Designing a nanobody against a RAMA domain-containing protein

The target was a RAMA domain-containing protein from Pseudonocardiaceae, possibly a single domain of it.

Target sequence: MNQLDLADSDYDRVMLLARAWQVSGGEAVRRLLDHFVREVGTPAAGQEPADDGVPIYADYGGERVEARYHKATKRVDITSGVLAGRSYKSPSGAAMGVVQALNPNVHNNRNGWSFWFIAENGEALQTIRP

Starting nanobody, numbered sequentially rather than by an antibody scheme: QVQLQESGGGLVQAGGSLRLSCAASGRTGIIYSMGWFRQAPGKEREFVAAIIRRDGITKYVDSVKGRFTISRDNSKNTVYLEMNSLKPEDTAVYYCGAALGAGGGNYGENDFDYWGQGTQVTVSS

A model of the two together, with the target as the first chain:
């Protein structure tokens, strides 16, 4: 059995997040630790974790980058390659991240709604833009 | 790294024809599409035509359809813009661009990663 001593206020904050995310306290801690390893990743407060999102991809510079687009939040989570595990607030933010990573010597401003494609049908993400 | 070199610009009378070329060098195998943009004095750079390298699919701005033709020679890593029935309104600096990704078919300026220096086309009346 593993135990951890927490101040009452820290325990309450962890359990509040666990309740908001509908997970155990231990799972809440794991999520916080994973986000700490990432620079500015913030947990999606109140988001249901069962939403896997729409599978999307982009081909850039001869590389295929796979991701998940979450329609309710417009967030994009990268699932492949060196950027796997990164999460972005928008399709355009994710596109800029991909370009910056794969081709850092060019401008990275991109329209994410036309940069990403829906894996199921090959259409631009624009077609399901809210 | 990709480098682009335009050629074939010049002065031509209205109704005349001109053929632009753009040769790509460097890591040309990663190019998804190549295309042409133009910028007239005092105006924003506008899309003219593009061609997808692998399958040869083309797109044109409406104002040049039927007059301009984009084509490619993949063995030379070169694209061409054949411009016929030229009008004074076609006067601009023409820029060749290369895109490394698909860009959703809209061919916006920001979808292109590399650019040439531009070649002047002047159409006199």
């Amino acid at each position: 059995m593993n135990q951890l001593d927490l101040a009452d206020s820290d325990y309450d904050r962890v359990m509040l997040l666990a309740r908001a995310w509908q997970v155990s306290g231990g799972e809440a801690v794991r999520r916080l630790l994973d986000h700490f390893v990432r620079e500015v990743g913030t947990p999606a407060a109140g988001q249901e974790p069962a939403d896997d999102g729409v599978p999307i991809y982009a081909d850039y510079g001869g590389e295929r980058v796979e991701a998940r687009y979450h329609k309710a939040t417009k967030r994009v989570d990268i699932t492949s390659g060196v950027l796997a595990g990164r999460s972005y607030k928008s399709p355009s933010g994710a596109a800029m991240g991909v370009v910056q990573a794969l081709n850092p010597n060019v401008h990275n401003n991109r329209n994410g709604w036309s940069f990403w494609f829906i894996a199921e049908n090959g259409e631009a993400l624009q077609t399901i833009r809210p | 790294q990709v480098q682009l070199q335009e050629s074939g610009g010049g002065l031509v009378q209205a109704g005349g024809s001109l053929r632009l070329s753009c040769a790509a060098s460097g890591r040309t195998g990663i190019i998804y599409s190549m295309g042409w943009f133009r910028q007239a004095p005092g105006k924003e750079r506008e899309f003219v035509a593009a061609i997808i390298r692998r399958d040869g699919i083309t797109k044109y701005v409406d104002s040049v359809k039927g007059r301009f033709t984009i084509s490619r020679d993949n063995s030379k890593n070169t694209v061409y813009l054949e411009m016929n029935s030229l009008k004074p309104e076609d006067t601009a600096v023409y820029y060749c661009g290369a895109a490394l990704g698909a860009g959703g078919g809209n061919y916006g300026e920001n979808d292109f990663d590399y650019w040439g220096q531009g070649t002047q086309v002047t159409v006199s009346s």

All structures and effects on binding described here were predicted by computer, not measured.

1. The mutation D113W was made in CDR3 of the starting design, the initial reference. The binder's Asp113 had packed against and hydrogen-bonded to the target's Tyr60, and formed a salt bridge with the target's Arg110. Computed binding went down sharply. The complex could not be modelled reliably, so no new contacts could be assigned. Tryptophan is much larger and cannot form a salt bridge, and either difference might have been responsible.

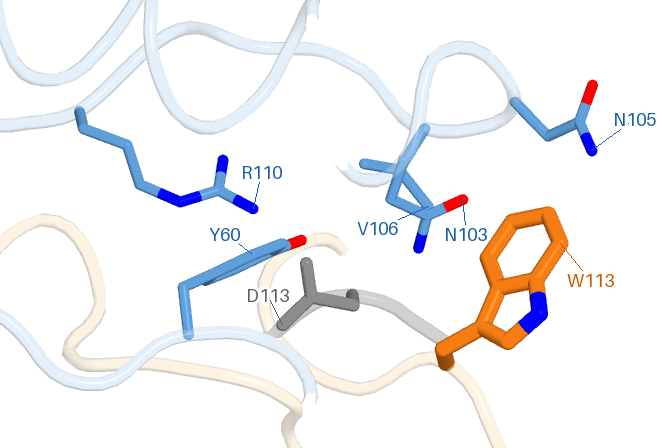
D113W beside target Tyr60, Val106 and Arg110, with the old side chain in gray, the new one in orange and target residues in blue. Each close-up shows one of several predicted models, with close polar atoms joined by dashes; some don't hold up in repeat predictions, and the text doesn't count them.

2. G103M added a side chain to CDR3 where glycine had only grazed the target's Ser114. Predicted binding improved, and this variant became the reference. Met103 made just light contact with target Ser114 and Phe117, but the binder's Ala102 gained a backbone-to-backbone hydrogen bond with target Asp59. Replacing a flexible glycine may have helped the loop settle against the target.

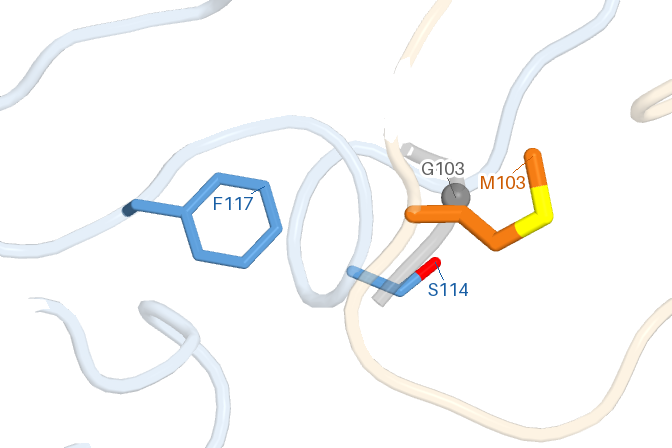
G103M with target Ser114 and Phe117.

3. A102G removed the methyl group of Ala102, which had packed on the target's Phe117 while its backbone bonded to target Asp59. Computed binding stayed about level, and alanine was retained. Gly102 merely brushed target Asp59, Ser114, Phe115 and Phe117. The weaker contacts would suggest a loss, so they did not explain this result.

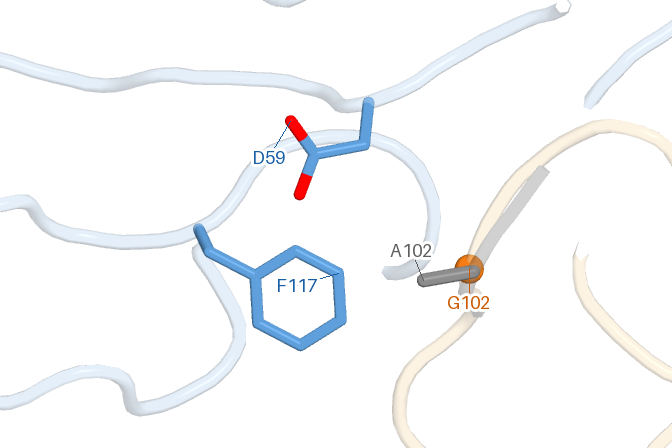
A102G with target Asp59 and Phe117.

4. Y114E replaced a CDR3 tyrosine that had hydrogen-bonded to the target's Asn103 and packed against its Val106. Predicted binding was reduced, so the reference stood. Glu114 hardly reached either partner, and the binder's Leu100 lost its packing on target Gly61. A charged carboxylate was probably a poor substitute for an aromatic ring beside a nonpolar valine.

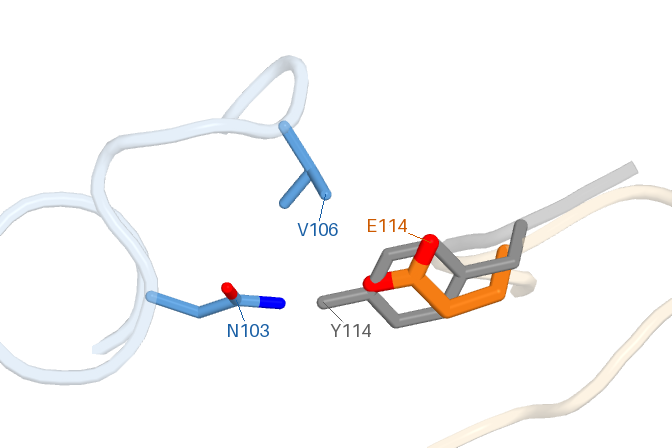
Y114E with target Asn103 and Val106.

5. G101D put an acidic side chain on a CDR3 glycine that had lightly touched the target's Asp59 and Tyr60. Computed binding fell steeply, and the mutation was dropped. The prediction gave no dependable arrangement of the two proteins. There may have been little room for a side chain here, and a negative charge near Asp59 could have added repulsion.

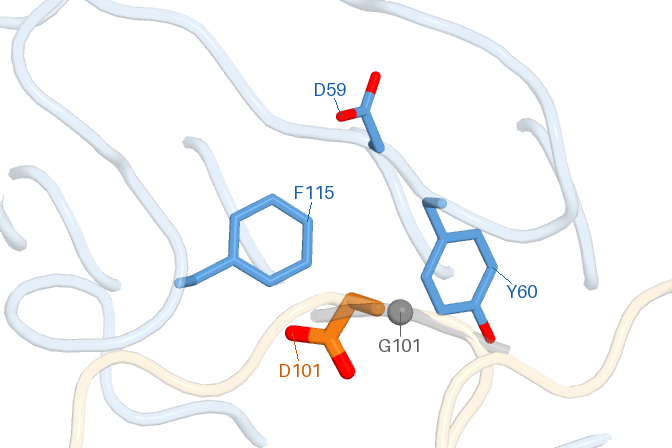
G101D with target Asp59, Tyr60 and Phe115.

6. M103Y exchanged the binder's methionine, which had only skimmed target Ser114 and Phe117, for tyrosine. Computed binding went up, making this variant the new reference. Tyr103 packed against the target's Arg110 and Phe115 and also hydrogen-bonded to Arg110. Tyrosine likely suited this mixed surface because it offers both a flat ring for packing and a hydroxyl for a polar partner.

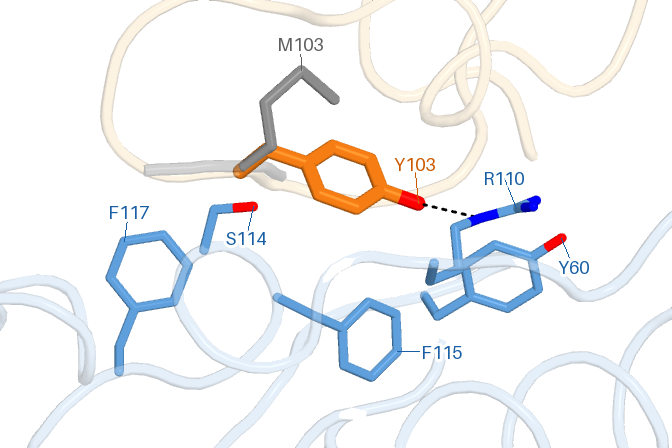
M103Y with target Arg110, Ser114, Phe115 and Phe117.

7. Y103R placed arginine at the same position, where tyrosine had been bonded to target Arg110 and packed against both that residue and Phe115. The result was a reduction in predicted binding, and tyrosine stayed. Arg103 formed a hydrogen bond with target Ser114 but kept none of the ring's contacts. One polar bond apparently could not repay the lost packing, and a positive charge may have been unwelcome near the target's Arg110.

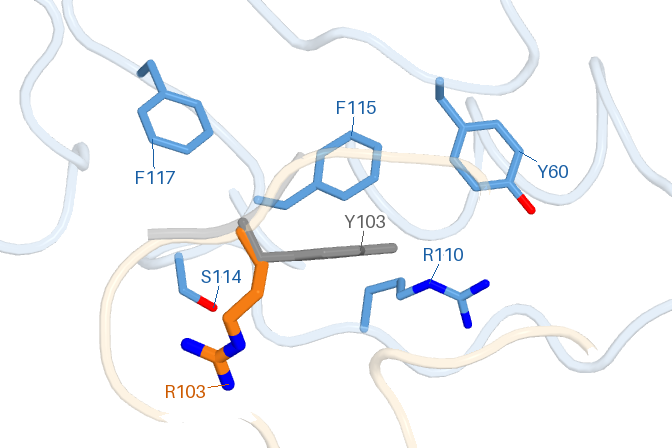
Y103R with target Arg110, Ser114 and Phe115.

8. Y114L substituted a branched, nonpolar side chain for the binder's Tyr114, the partner of target Asn103 and Val106. Predicted binding was greatly reduced, and the reference was kept. Leu114 had no bond to Asn103 and only faint contact with Val106, while the binder's Leu100 stopped packing on target Gly61. Hydrophobicity alone seemed insufficient, since leucine lacks the reach and hydroxyl of tyrosine.

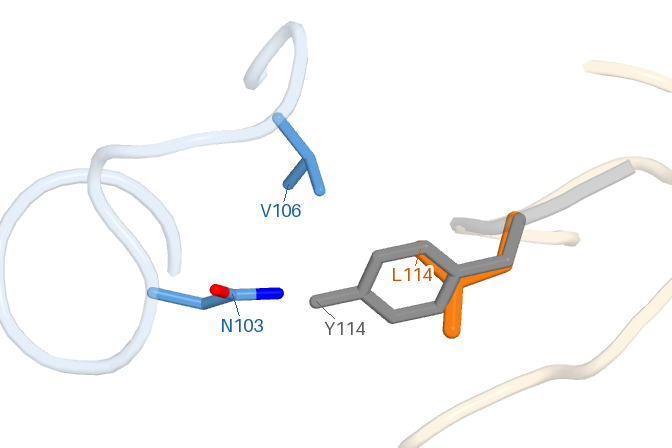
Y114L with target Asn103 and Val106.

9. D113M introduced a flexible, uncharged side chain in place of the aspartate that had engaged the target's Tyr60 and Arg110. A large drop in computed binding followed, and aspartate remained. No trustworthy model of the complex emerged. Methionine is slimmer than tryptophan, which made bulk alone a less likely explanation and pointed toward the missing carboxylate.

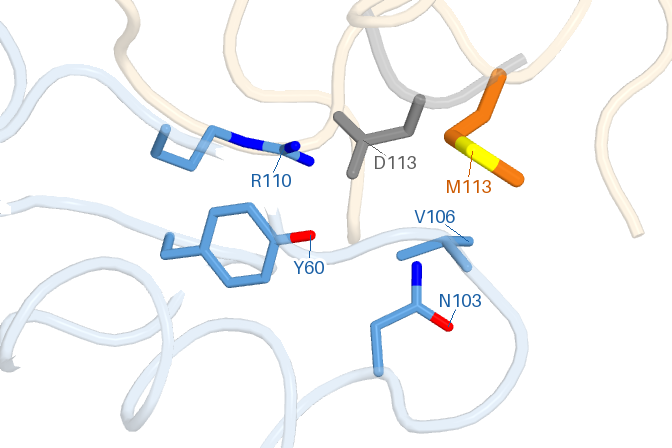
D113M with target Tyr60, Asn103, Val106 and Arg110.

10. F112S shrank a CDR3 phenylalanine that, in the reference, had made only marginal contact with the target's His107. Computed binding went far down, and the variant was set aside. Ser112 just grazed target Arg110, and two hydrogen bonds disappeared elsewhere: from the binder's Ala102 to target Asp59, and from the binder's Asn110 to target Arg110. The ring may have supported the shape of CDR3, showing how a residue with little direct contact could still matter.

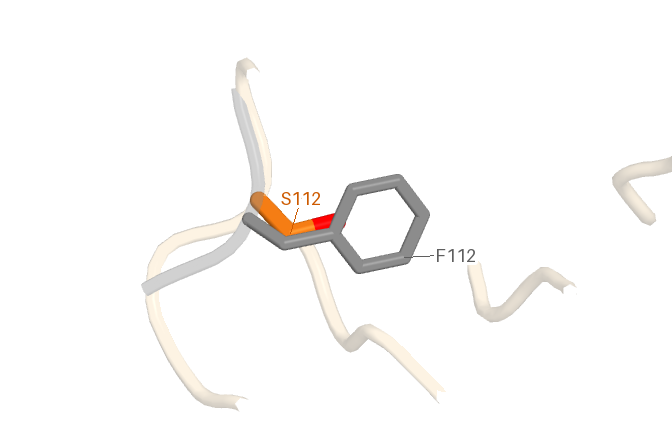
F112S, with no target residue near enough to be drawn.

11. Y114M tested methionine in place of the binder's Tyr114, which had bonded to target Asn103 and rested on Val106. Predicted binding was much reduced, so tyrosine was retained. Met114 touched both partners only weakly, and the binder's Leu100 lost its packing on target Gly61. The binder's Tyr103 gained packing on target Ser114 but gave up its hold on target Arg110. All three replacements of Tyr114 had disturbed Leu100, suggesting that this tyrosine helped position the wider loop.

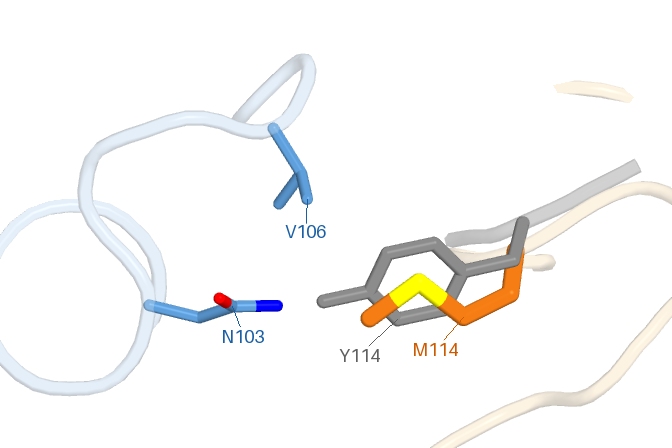
Y114M with target Asn103 and Val106.

12. A102R lengthened the binder's Ala102, which had packed on target Phe117 and shared a backbone hydrogen bond with target Asp59. Predicted binding was improved, and the variant took over as the reference. Arg102 preserved both contacts and added a hydrogen bond to the target's Tyr57, although it also lay near the like-charged target Arg64. The long side chain probably helped by reaching a partner that neither alanine nor glycine could, outweighing any repulsion.

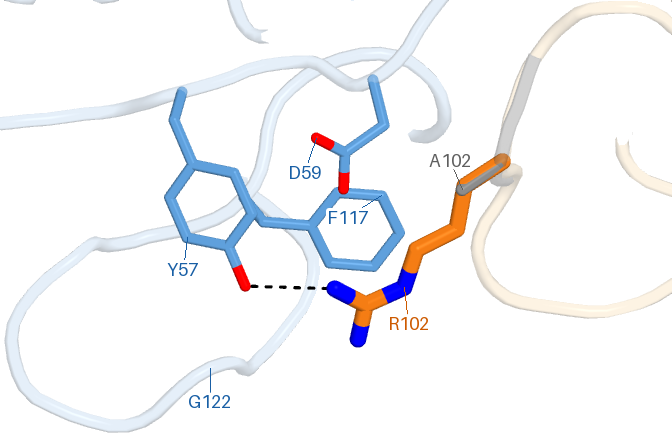
A102R with target Tyr57, Asp59, Phe117 and Gly122.

13. G101S added a small polar side chain to the binder's Gly101, previously in slight contact with target Asp59 and Tyr60. Computed binding declined, and glycine stayed. Ser101 hydrogen-bonded to the backbone of Asp59 and packed on Tyr60. However, the neighbouring Arg102 lost its own backbone bond to Asp59, and also moved away from target Arg64. Together with the aspartate variant, this suggested that a side chain at position 101 disturbed the loop's fit, even when it made contacts of its own.

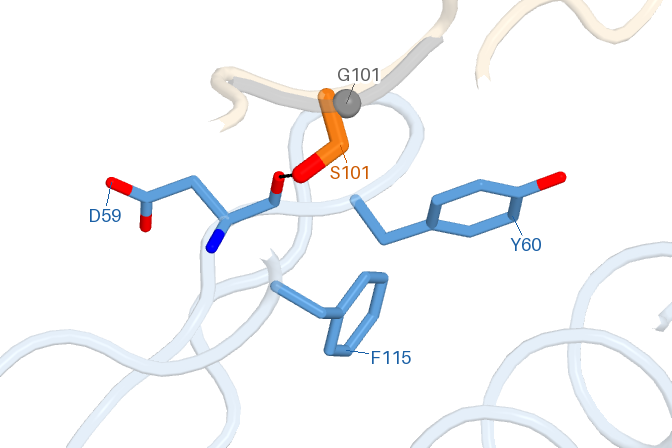
G101S with target Asp59, Tyr60 and Phe115, the old binder being overlaid on the new pose.

14. G104A added a methyl group to a CDR3 glycine whose backbone had hydrogen-bonded to that of the target's Ser114. Predicted binding was essentially unchanged, so the mutation was not carried forward. Ala104 kept the bond and packed on target Ser114 and Phe117. There appeared to be room for a methyl group, but the added contact brought no clear benefit.

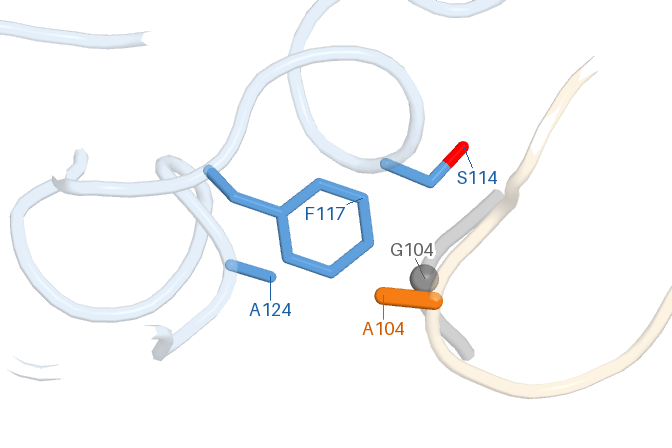
G104A with target Ser114, Phe117 and Ala124, the old binder being overlaid on the new pose.

15. N110T changed the binder's Asn110, a CDR3 residue linked to the target's Arg110 by a backbone hydrogen bond. Computed binding held roughly steady, and the reference kept asparagine. Thr110 made the same bond, and the binder's Arg102 gained a salt bridge with target Asp59, without evident advantage. The swap was probably tolerated because the bond did not depend on the asparagine side chain.

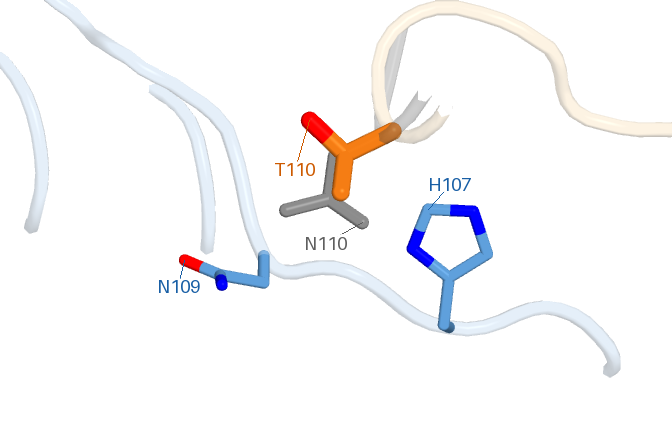
N110T with target His107 and Asn109.

16. L100P replaced a CDR3 leucine that had packed on the target's Tyr60 and Gly61 and formed a backbone-to-backbone hydrogen bond with Gly61. Computed binding went down markedly, and leucine was kept. Pro100 retained the bond and the contact with Tyr60, but no longer packed on Gly61. The binder's Asp113 also shifted its packing from target Tyr60 to Val106. Proline's short, rigid ring may have covered less surface and bent the loop unfavorably.

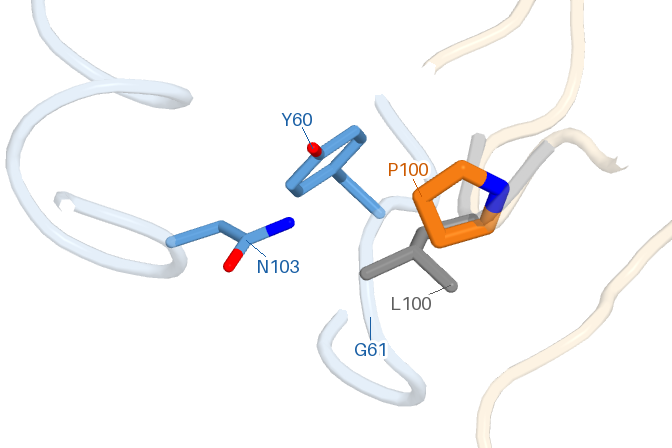
L100P with target Tyr60, Gly61 and Asn103.

17. D113Y put tyrosine in place of the binder's Asp113, with its hydrogen bond and packing to target Tyr60 and its salt bridge to target Arg110. Predicted binding was severely reduced, and the reference stood. As with tryptophan and methionine, the binder could not be placed with confidence. A hydroxyl apparently could not stand in for the carboxylate. All three replacements were both larger and uncharged, so the roles of size and charge remained unresolved.

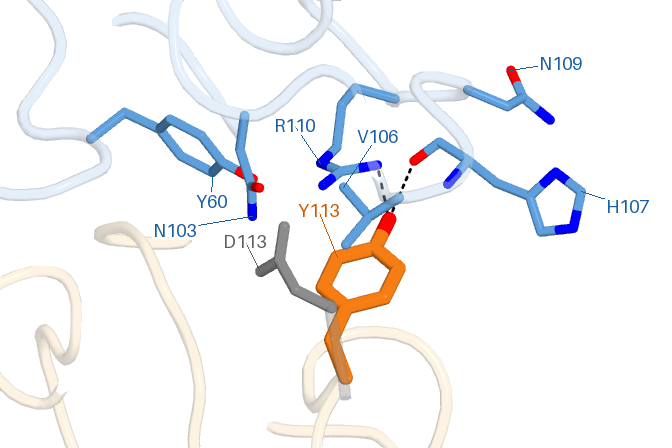
D113Y with target Tyr60, Val106, His107 and Arg110.

The best design overall was variant 12, which differed from the start by A102R and G103Y, the latter reached by way of methionine. Its predicted binding was far better than that of the starting nanobody, and its interface was modelled with confidence.

Final sequence: QVQLQESGGGLVQAGGSLRLSCAASGRTGIIYSMGWFRQAPGKEREFVAAIIRRDGITKYVDSVKGRFTISRDNSKNTVYLEMNSLKPEDTAVYYCGAALGRYGGNYGENDFDYWGQGTQVTVSS

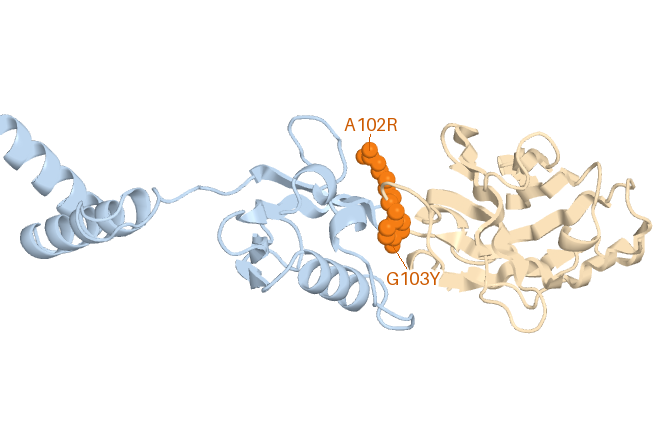
The whole final complex, with the target in pale blue, the binder in pale orange and the side chains that differ from the start as orange spheres.

The predictions favored an interface carried by CDR3, with a contact from Ile30 of CDR1 to target Gly61. They favored a small acidic residue at binder position 113, facing target Tyr60 and Arg110, and leucine at 100, against target Tyr60 and Gly61. Tyrosine was preferred at two binder positions, probably for combining packing with hydrogen bonding: 114, against target Asn103 and Val106, and 103, against target Arg110 and Phe115. At 102, a long arginine reaching target Tyr57 did best. Binder positions 104 and 110 bonded through the backbone and tolerated alanine and threonine, respectively.

The predictions argued against adding a side chain to the binder's Gly101, shrinking its Phe112, or placing proline at 100 or arginine at 103. They also disfavored larger, uncharged residues at 113 and non-aromatic ones at 114. New contacts alone did not ensure better computed binding, which rose only when the loop's existing hydrogen bonds were preserved as well.